# A nanobody against a DUF306 domain

The target is a DUF306 domain-containing protein from Bacteroidota.

Target sequence: MINRFLLIFALVTFFCCQKEDFQNNLAETILGNWNIEEGGNFFFEKDSFSASLGCNTFFGEIKITDETINFYLIASTKIGCNDQLRQLEEQFVLLLENSTLIFNIDENLAKLYNSERELIFTLYRK

Starting nanobody, numbered sequentially along the chain: QVQLVESGGGLVQAGGSLRLSCAASGNIPSYRVMGWYRQTPGSQRELVATIVYLANGRAGNTNYVDSVKGRFTISGDNAKNTVYLQMSSLKPEDTAVYYCNLFEVDFGGSEEYDYWGQGTQVTVSS

Predicted complex (target, then binder):
């Protein structure tokens, strides 16, 4: 009886389906509201984000695929900030503009890395 | 091209509540950030709360400065082009002029527009 061959074929197709479902579930884990360890917050949706460091609101278009976030378009409100916040906001834009971040989530903790695997953000779920 | 009119400010005792309204009129874009900012004499205008509206007209994330989290709620009524700030458990340090803001970005172009209301006074007595 060739049940062993049929079982192997069924397992392969089953794992392919679960891999796709598993990757979709991982992308959903980053959605929602997060506090940034150094101050401020992120909010992620499937196709958009927003953030604040305490002065201007940053927002734009993203794409979340597997464990990656691609930032395509970033805009911000234009109010004046104190010098410290202004510098933080300038650095924040540089980190996100045309960037890809890779996230790793453990319960209520998210770590976001750049493509060189340098830690960029540590986030705590709100 | 966009006009913002705030209402609902006034004098209230500590622990009390107020609801601010911001009615927008004119050529209101679908994709926008609306929000409330406040200012005391001698200080820079400070973020209070924002709400992002996506191109499909759906309200996106909200954002709050830490000092108002759990006490203030921003919400919107797209049918009336109005955003609200529900203020509860008010403290004397919430005393300020509150400004409504609408920020729009045309991502296809390079145009950004920043509209402000004239402000409404909120005074919280101890």

All structures here are computed, and every statement about binding rests on a prediction of interface quality, not on a measurement.

## The CDR2 loop and its neighbours

Trial 1 makes the replacements Tyr31→Asn + Val52→Ile in the nanobody's CDR1 and CDR2, and the predicted effect is negative. One shortens an aromatic side chain to an amide, and the other enlarges a branched one. Neither this variant nor the starting design docks in a reliable orientation, so contacts cannot explain the difference. The starting design remains the parent sequence, the best so far, on which each trial builds.

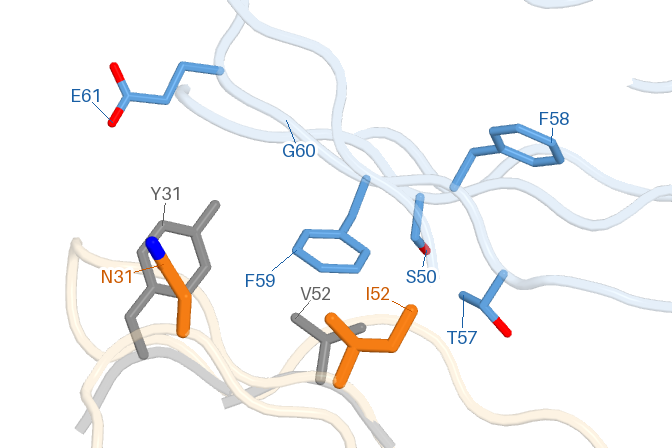
Tyr31→Asn + Val52→Ile near target Ser50, Phe59 and Glu61, with old side chains in gray, new ones in orange and target residues in blue. In every panel, a dashed line is a polar contact in that particular model; the discussion ignores those that don't recur across predictions.

In trial 2, Val52→Met + Leu54→Pro + Arg58→His, all in CDR2, is predicted to be deleterious. Proline restricts the backbone and histidine gives up most of a positive charge, but the binding mode is still too uncertain to assign a cause.

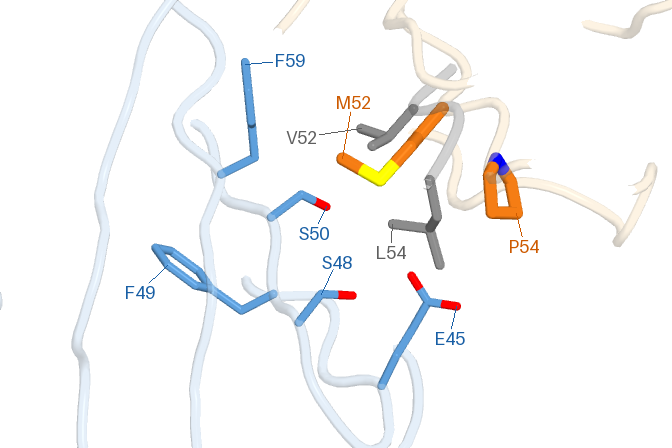
Val52→Met and Leu54→Pro beside target Glu45, Ser48, Ser50 and Phe59.

The predicted effect of Val52→Asn + Leu54→Phe, trial 3, is also negative. Making position 52 polar and position 54 aromatic leaves the nanobody without a settled placement, and the parent sequence is unchanged.

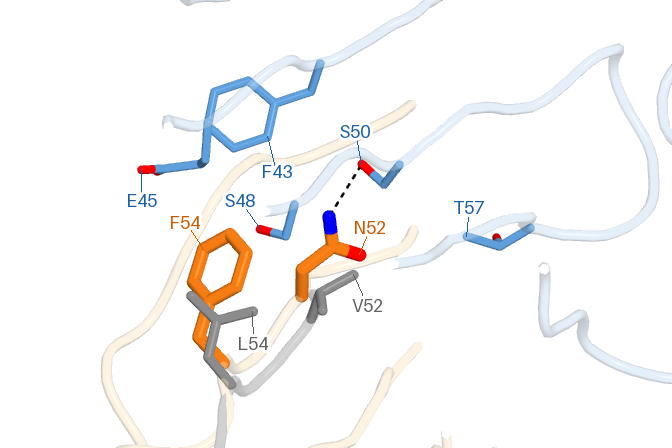
Val52→Asn + Leu54→Phe with target Phe43, Glu45, Ser48 and Ser50.

Trial 4 pairs Leu54→Thr + Gly109→Arg, and the predicted effect is positive. A well-defined complex now appears, in which Thr54 rests against target Glu45 while Arg109, in CDR3, makes no consistent contact. A small polar residue plausibly suits an acidic neighbour better than leucine does, though an indirect effect of Arg109 on its loop is also possible. Both replacements enter the parent sequence.

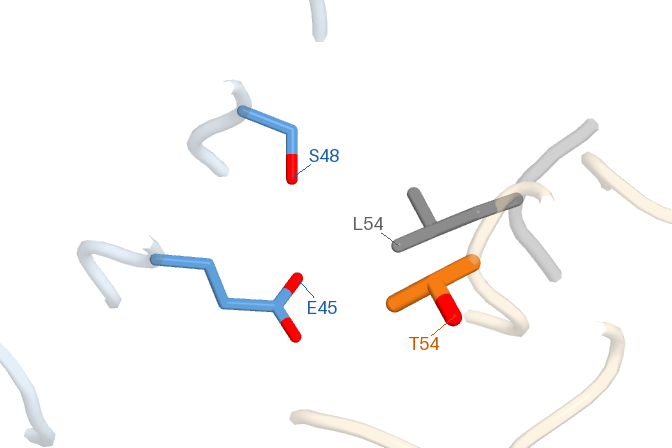
Leu54→Thr next to target Glu45 and Ser48.

Tyr31→Phe + Thr54→Leu, in trial 5, is predicted to be strongly deleterious. In the parent sequence, Tyr31 lies against target Phe59 and hydrogen-bonds to the backbone of target Gly60, while Thr54 meets target Glu45. The variant removes a hydroxyl from each position, and the defined binding mode disappears. Arg109 evidently cannot sustain it here, but the two replacements cannot be judged separately.

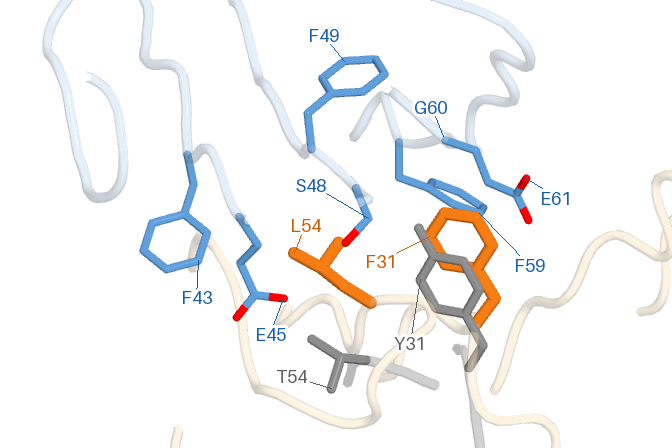
Tyr31→Phe + Thr54→Leu among target Glu45, Ser48, Phe59 and Gly60.

## Position 103 and the CDR1 loop

Trial 6, Val52→Ser + Phe103→Ser, has a large negative predicted effect. Val52 had touched target Ser50, and the CDR3 residue Phe103 had covered target Phe59, Ser76, Thr77 and Lys78. With two serines, no dependable complex is modelled. Loss of the broadly contacting ring is the likelier cause, although both positions give up nonpolar surface.

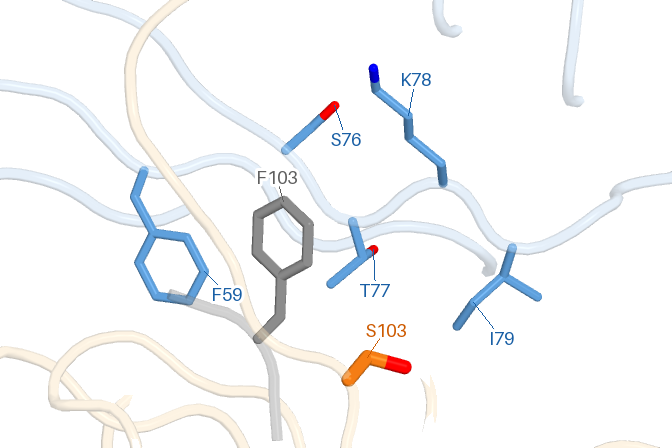
Phe103→Ser facing target Phe59, Ser76, Thr77 and Lys78.

Pro29→Leu, the single CDR1 replacement of trial 7, is predicted to be beneficial. Neither residue contacts the target consistently, yet the interface shifts. Tyr31 gives up its hydrogen bond to target Gly60 and settles against target Glu61, Val52 reaches target Phe59, and Thr54 meets target Ser48. Removing proline's constraint may let the loops seat differently. Leu29 is carried forward.

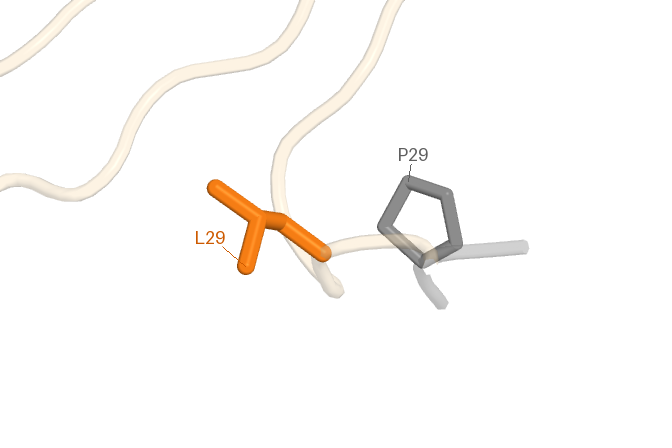
Pro29→Leu, with no target residue close enough to be drawn.

For Phe103→Trp in trial 8, the predicted effect is strongly negative. Phenylalanine fits against target Phe59 and the stretch from Ser76 to Lys78, whereas the tryptophan variant has no reliable placement. Because this replacement stands alone, it shows that an aromatic side chain is not sufficient here. The fused rings are probably too bulky for the site.

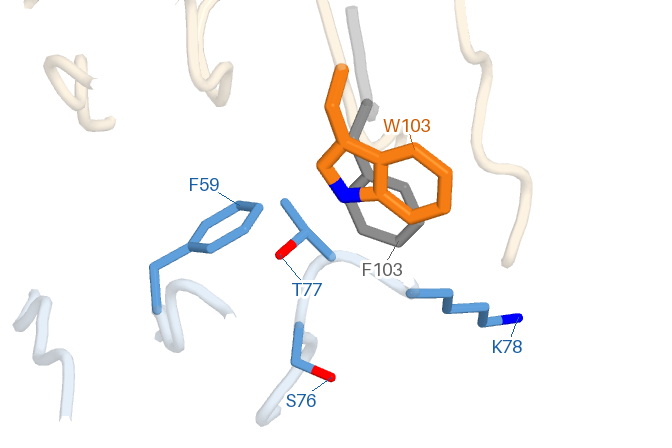
Phe103→Trp against target Phe59 and Ser76 to Lys78.

## The surface around target Phe59

Trial 9 introduces Phe107→Val in CDR3 and is predicted to be deleterious. The ring spans target Gly60, Leu73, Ile74 and Ala75, of which valine retains only Ile74. Packing is also lost between Tyr31 and target Glu61, Val52 and target Phe59, and Val105 and target Ala75. A short side chain seems unable to cover this largely nonpolar patch, and the parent sequence keeps its phenylalanine.

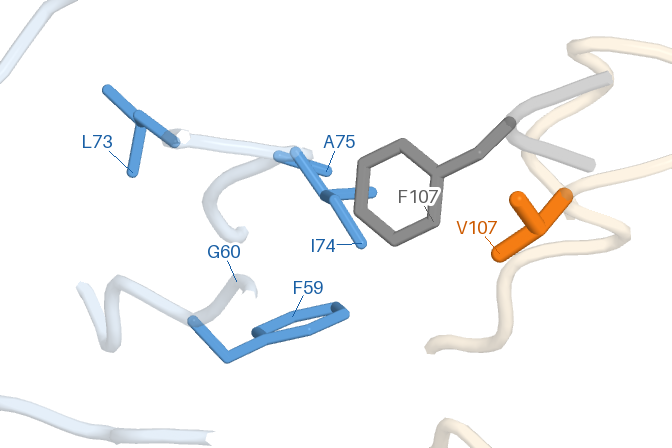
Phe107→Val over target Gly60, Leu73, Ile74 and Ala75.

Tyr31→His + Val52→Thr + Glu112→Gln, trial 10, is predicted to be neutral. Histidine preserves the hydrogen bond and packing that Tyr31 makes with target Glu61, though it leaves target Phe59. Threonine, shaped much like valine, keeps target Ser50 and Phe59 but loses Thr57. In CDR3, Gln112 only grazes target Lys78, where glutamate formed a salt bridge, so that ion pair appears dispensable in this combination. None of the three is adopted.

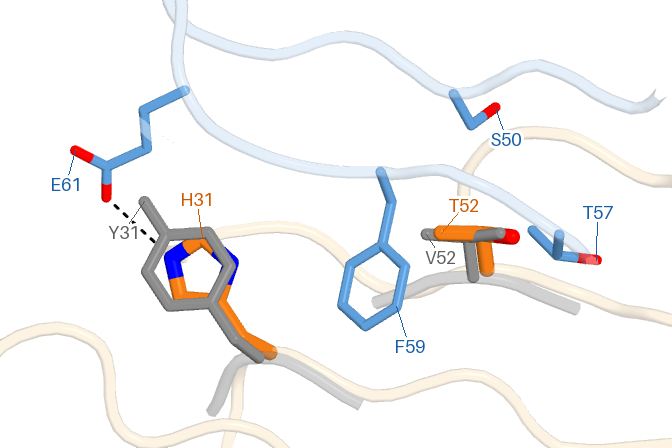
Tyr31→His and Val52→Thr beside target Ser50, Thr57, Phe59 and Glu61.

In trial 11 the replacements are Val52→Tyr + Thr54→Ser + Val105→Trp, and the predicted effect is sharply negative. Tyr52 trades target Thr57 for Phe43, and Ser54 scarcely reaches target Glu45 and Ser48. Trp105 touches target Phe59 and Ala75, just as valine did, while Phe107 loses target Ile74. The two large rings may crowd the interface without adding useful coverage.

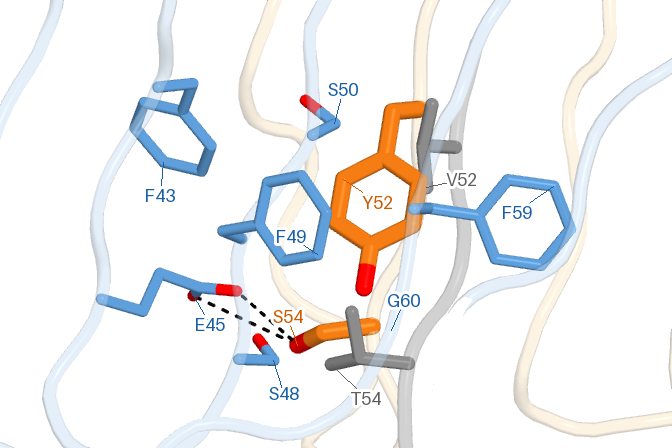
Val52→Tyr and Thr54→Ser near target Phe43, Glu45, Ser48, Ser50 and Phe59.

Trial 12 combines Val33→Ser + Phe103→Tyr, with essentially no predicted effect. In CDR1, serine only brushes target Thr57, Phe59 and Thr77, against which valine fitted closely. Tyr103 keeps all the contacts of phenylalanine and adds a hydrogen bond to the backbone of target Ser76. A gain may be offsetting a loss, or both may be minor. The parent sequence stands.

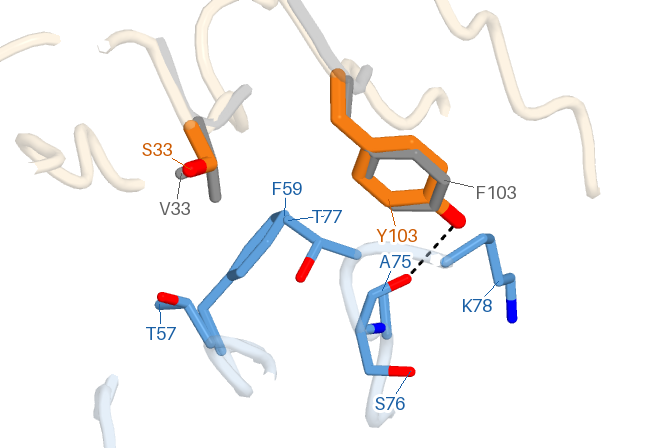
Val33→Ser + Phe103→Tyr with target Thr57, Phe59, Ser76 and Thr77.

## CDR3 and the edge at target Glu61

Phe103→Leu + Phe107→Tyr, in trial 13, is predicted to be highly deleterious. Leu103 retains only target Ser76 from the ring's former site, and Val33 loses target Thr77. Tyr107 leaves the patch around target Leu73 to lie against target Glu61 and hydrogen-bond with it. The new polar contact apparently cannot make up for reduced packing at both CDR3 sites.

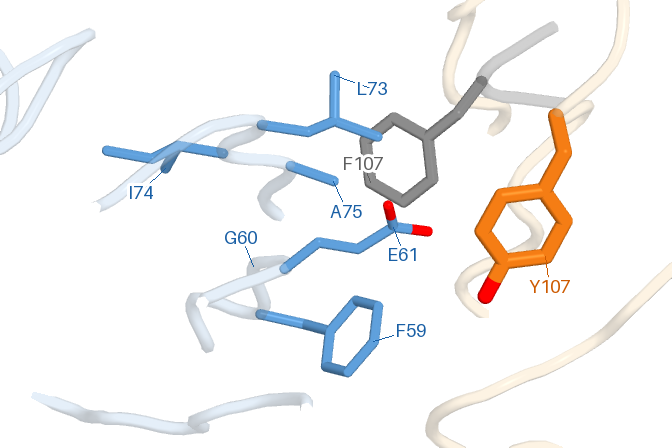
Phe107→Tyr near target Gly60, Glu61 and Leu73 to Ala75.

The predicted effect of trial 14, Phe107→Leu + Glu112→Arg, is strongly negative as well. The parent's ring on target Gly60 and Leu73 to Ala75 is gone, as is its salt bridge to target Lys78, and no trustworthy complex emerges. Since glutamine was tolerated at 112 in trial 10, the missing salt bridge is an unlikely explanation by itself. Repulsion between arginine and lysine, poorer coverage by leucine, or both could be responsible.

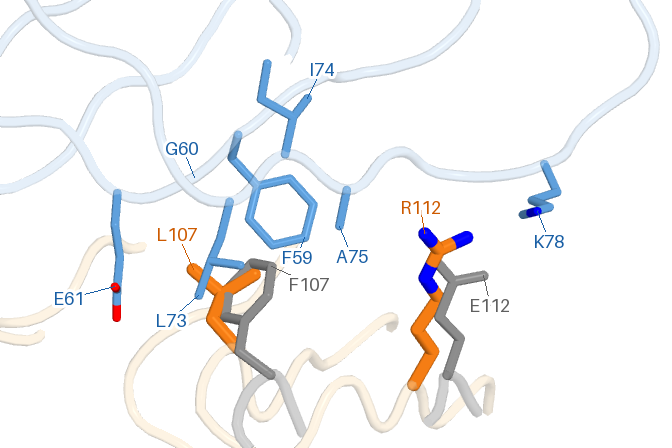
Phe107→Leu + Glu112→Arg beside target Leu73, Ile74, Ala75 and Lys78.

Trial 15 makes Phe107→Lys alone, and it is predicted to be neutral. Lysine gives up target Gly60, Ile74 and Ala75, but it keeps Leu73 and forms a salt bridge with target Glu61. Tyr31 regains its hydrogen bond to the target Gly60 backbone, while Thr54 loses target Ser48 and Val105 loses target Ala75. A long chain with a complementary charge seems to compensate for the ring, which valine could not do. The parent sequence retains Phe107.

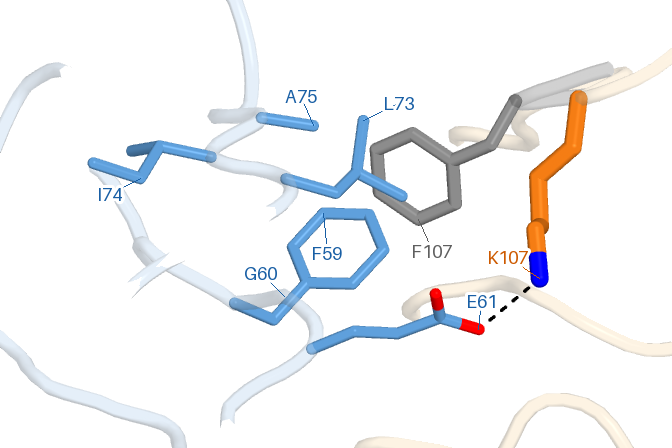
Phe107→Lys with target Glu61, Leu73, Ile74 and Ala75.

With Thr54→Ser + Phe103→Tyr, trial 16, the prediction is about level with the parent sequence, which stays in place. Ser54 loosens the contact with target Ser48, and Tyr103 again adds a bond to the target Ser76 backbone while preserving the ring's packing. Tyr31 bonds to target Gly60, and the salt bridge from Glu112 to target Lys78 is lost. Tyrosine thus looks acceptable at 103, and serine's tolerance here points toward the large rings as the problem in trial 11.

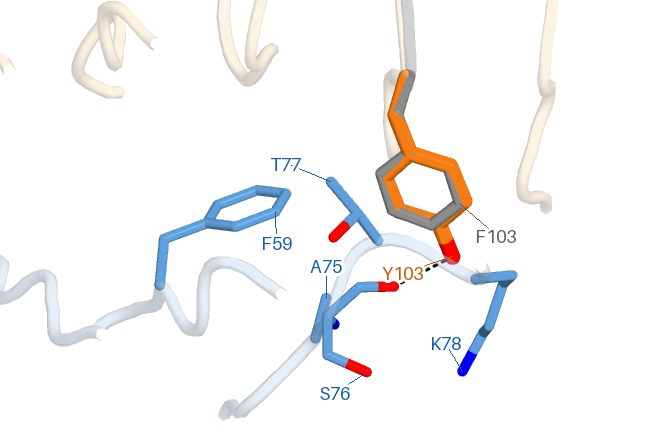
Phe103→Tyr against target Phe59, Ser76, Thr77 and Lys78.

## Positions 31, 54 and 107

Trial 17 brings together Tyr31→Asp + Thr54→Gln + Phe107→Trp, and the predicted effect is strongly positive. Asp31 makes only glancing contact with target Phe59 and abandons tyrosine's interactions with target Glu61. Gln54 leaves target Ser48 to lie on Phe59 and hydrogen-bond to the Gly60 backbone. Trp107 keeps the whole patch that phenylalanine covered and extends onto target Phe59.

Elsewhere, CDR2 gains hydrogen bonds from Asn56 to target Glu61 and from the Arg58 backbone to target Glu45, while Val105 loses target Ala75. A smaller residue at 31 may make room for glutamine and tryptophan to close around target Phe59, but no replacement can be credited alone. All three join the parent sequence.

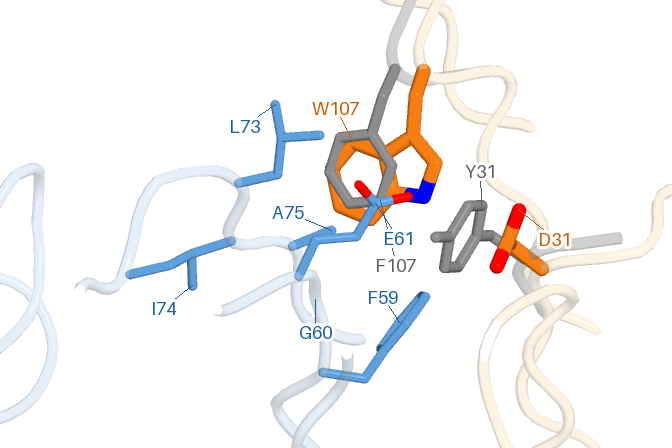
Tyr31→Asp and Phe107→Trp around target Phe59, Gly60, Glu61 and Leu73 to Ala75.

Asp31→Phe, in trial 18, is predicted to be deleterious. The ring packs against target Ser48 and Phe59, where aspartate had hardly any contact. However, Val52 and Gln54 both lose target Phe59, and Gln54 exchanges its hydrogen bond to the target Gly60 backbone for one to Ser48. Phenylalanine appears to compete with CDR2 for the same surface, gaining contacts at the expense of its neighbours. Asp31 is retained.

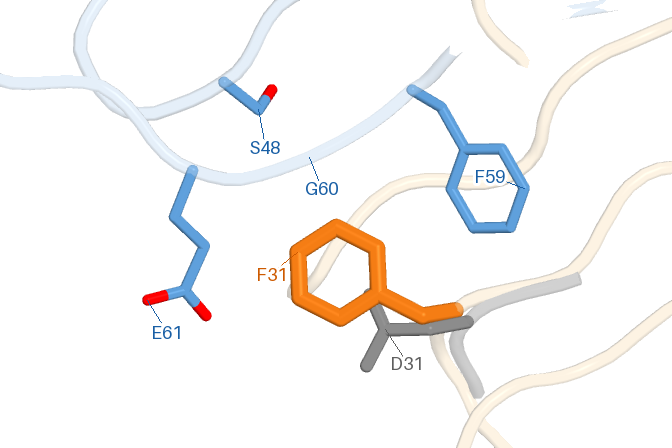
Asp31→Phe next to target Ser48, Phe59, Gly60 and Glu61.

## The interface as a whole

The best design is that of trial 17, which differs from the start by Pro29→Leu + Tyr31→Asp + Leu54→Gln + Phe107→Trp + Gly109→Arg. Its complex is modelled with confidence, and it is predicted to bind far better than the starting nanobody.

Final sequence: QVQLVESGGGLVQAGGSLRLSCAASGNILSDRVMGWYRQTPGSQRELVATIVYQANGRAGNTNYVDSVKGRFTISGDNAKNTVYLQMSSLKPEDTAVYYCNLFEVDWGRSEEYDYWGQGTQVTVSS

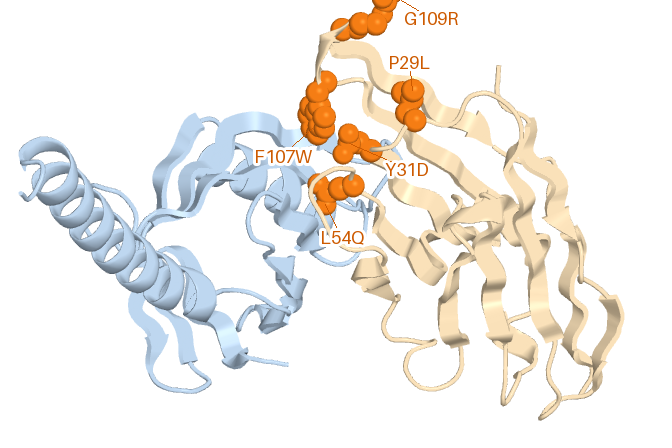
The final complex, with the target in pale blue, the nanobody in pale orange and the side chains that differ from the start as orange spheres.

The predictions favor a binder that surrounds target Phe59, here with Val33, Val52, Gln54, Phe103, Val105 and Trp107. Position 103 calls for a single aromatic ring, phenylalanine or tyrosine, against target Ser76 to Lys78. Position 107 does best with broad coverage of target Gly60 and Leu73 to Ala75, supplied by tryptophan in the best design. Lysine paired with target Glu61 is a match for phenylalanine there.

In CDR2, the predictions favor a compact branched residue at 52 and a polar one at 54, with Gln54 and Asn56 bonding to the target Gly60 backbone and Glu61. Alongside these, position 31 is better with aspartate than with phenylalanine, and away from the contact surface leucine is preferred to proline at 29. The modelled periphery, untested by replacement, has Tyr37 and Trp116 on target Ile79, with hydrogen bonds from Thr50 to target Thr57, Asn61 to target Ser50, and Asn63 to target Asn41 and Ser52.

The clearest things to avoid are tryptophan at 103, valine at 107 and a ring at 31 that displaces CDR2. On the weaker evidence of combined replacements, the predictions also disfavor nonaromatic residues at 103, hydrophobic residues at 54, large rings at 52 and 105, and a positive charge at 112 facing target Lys78.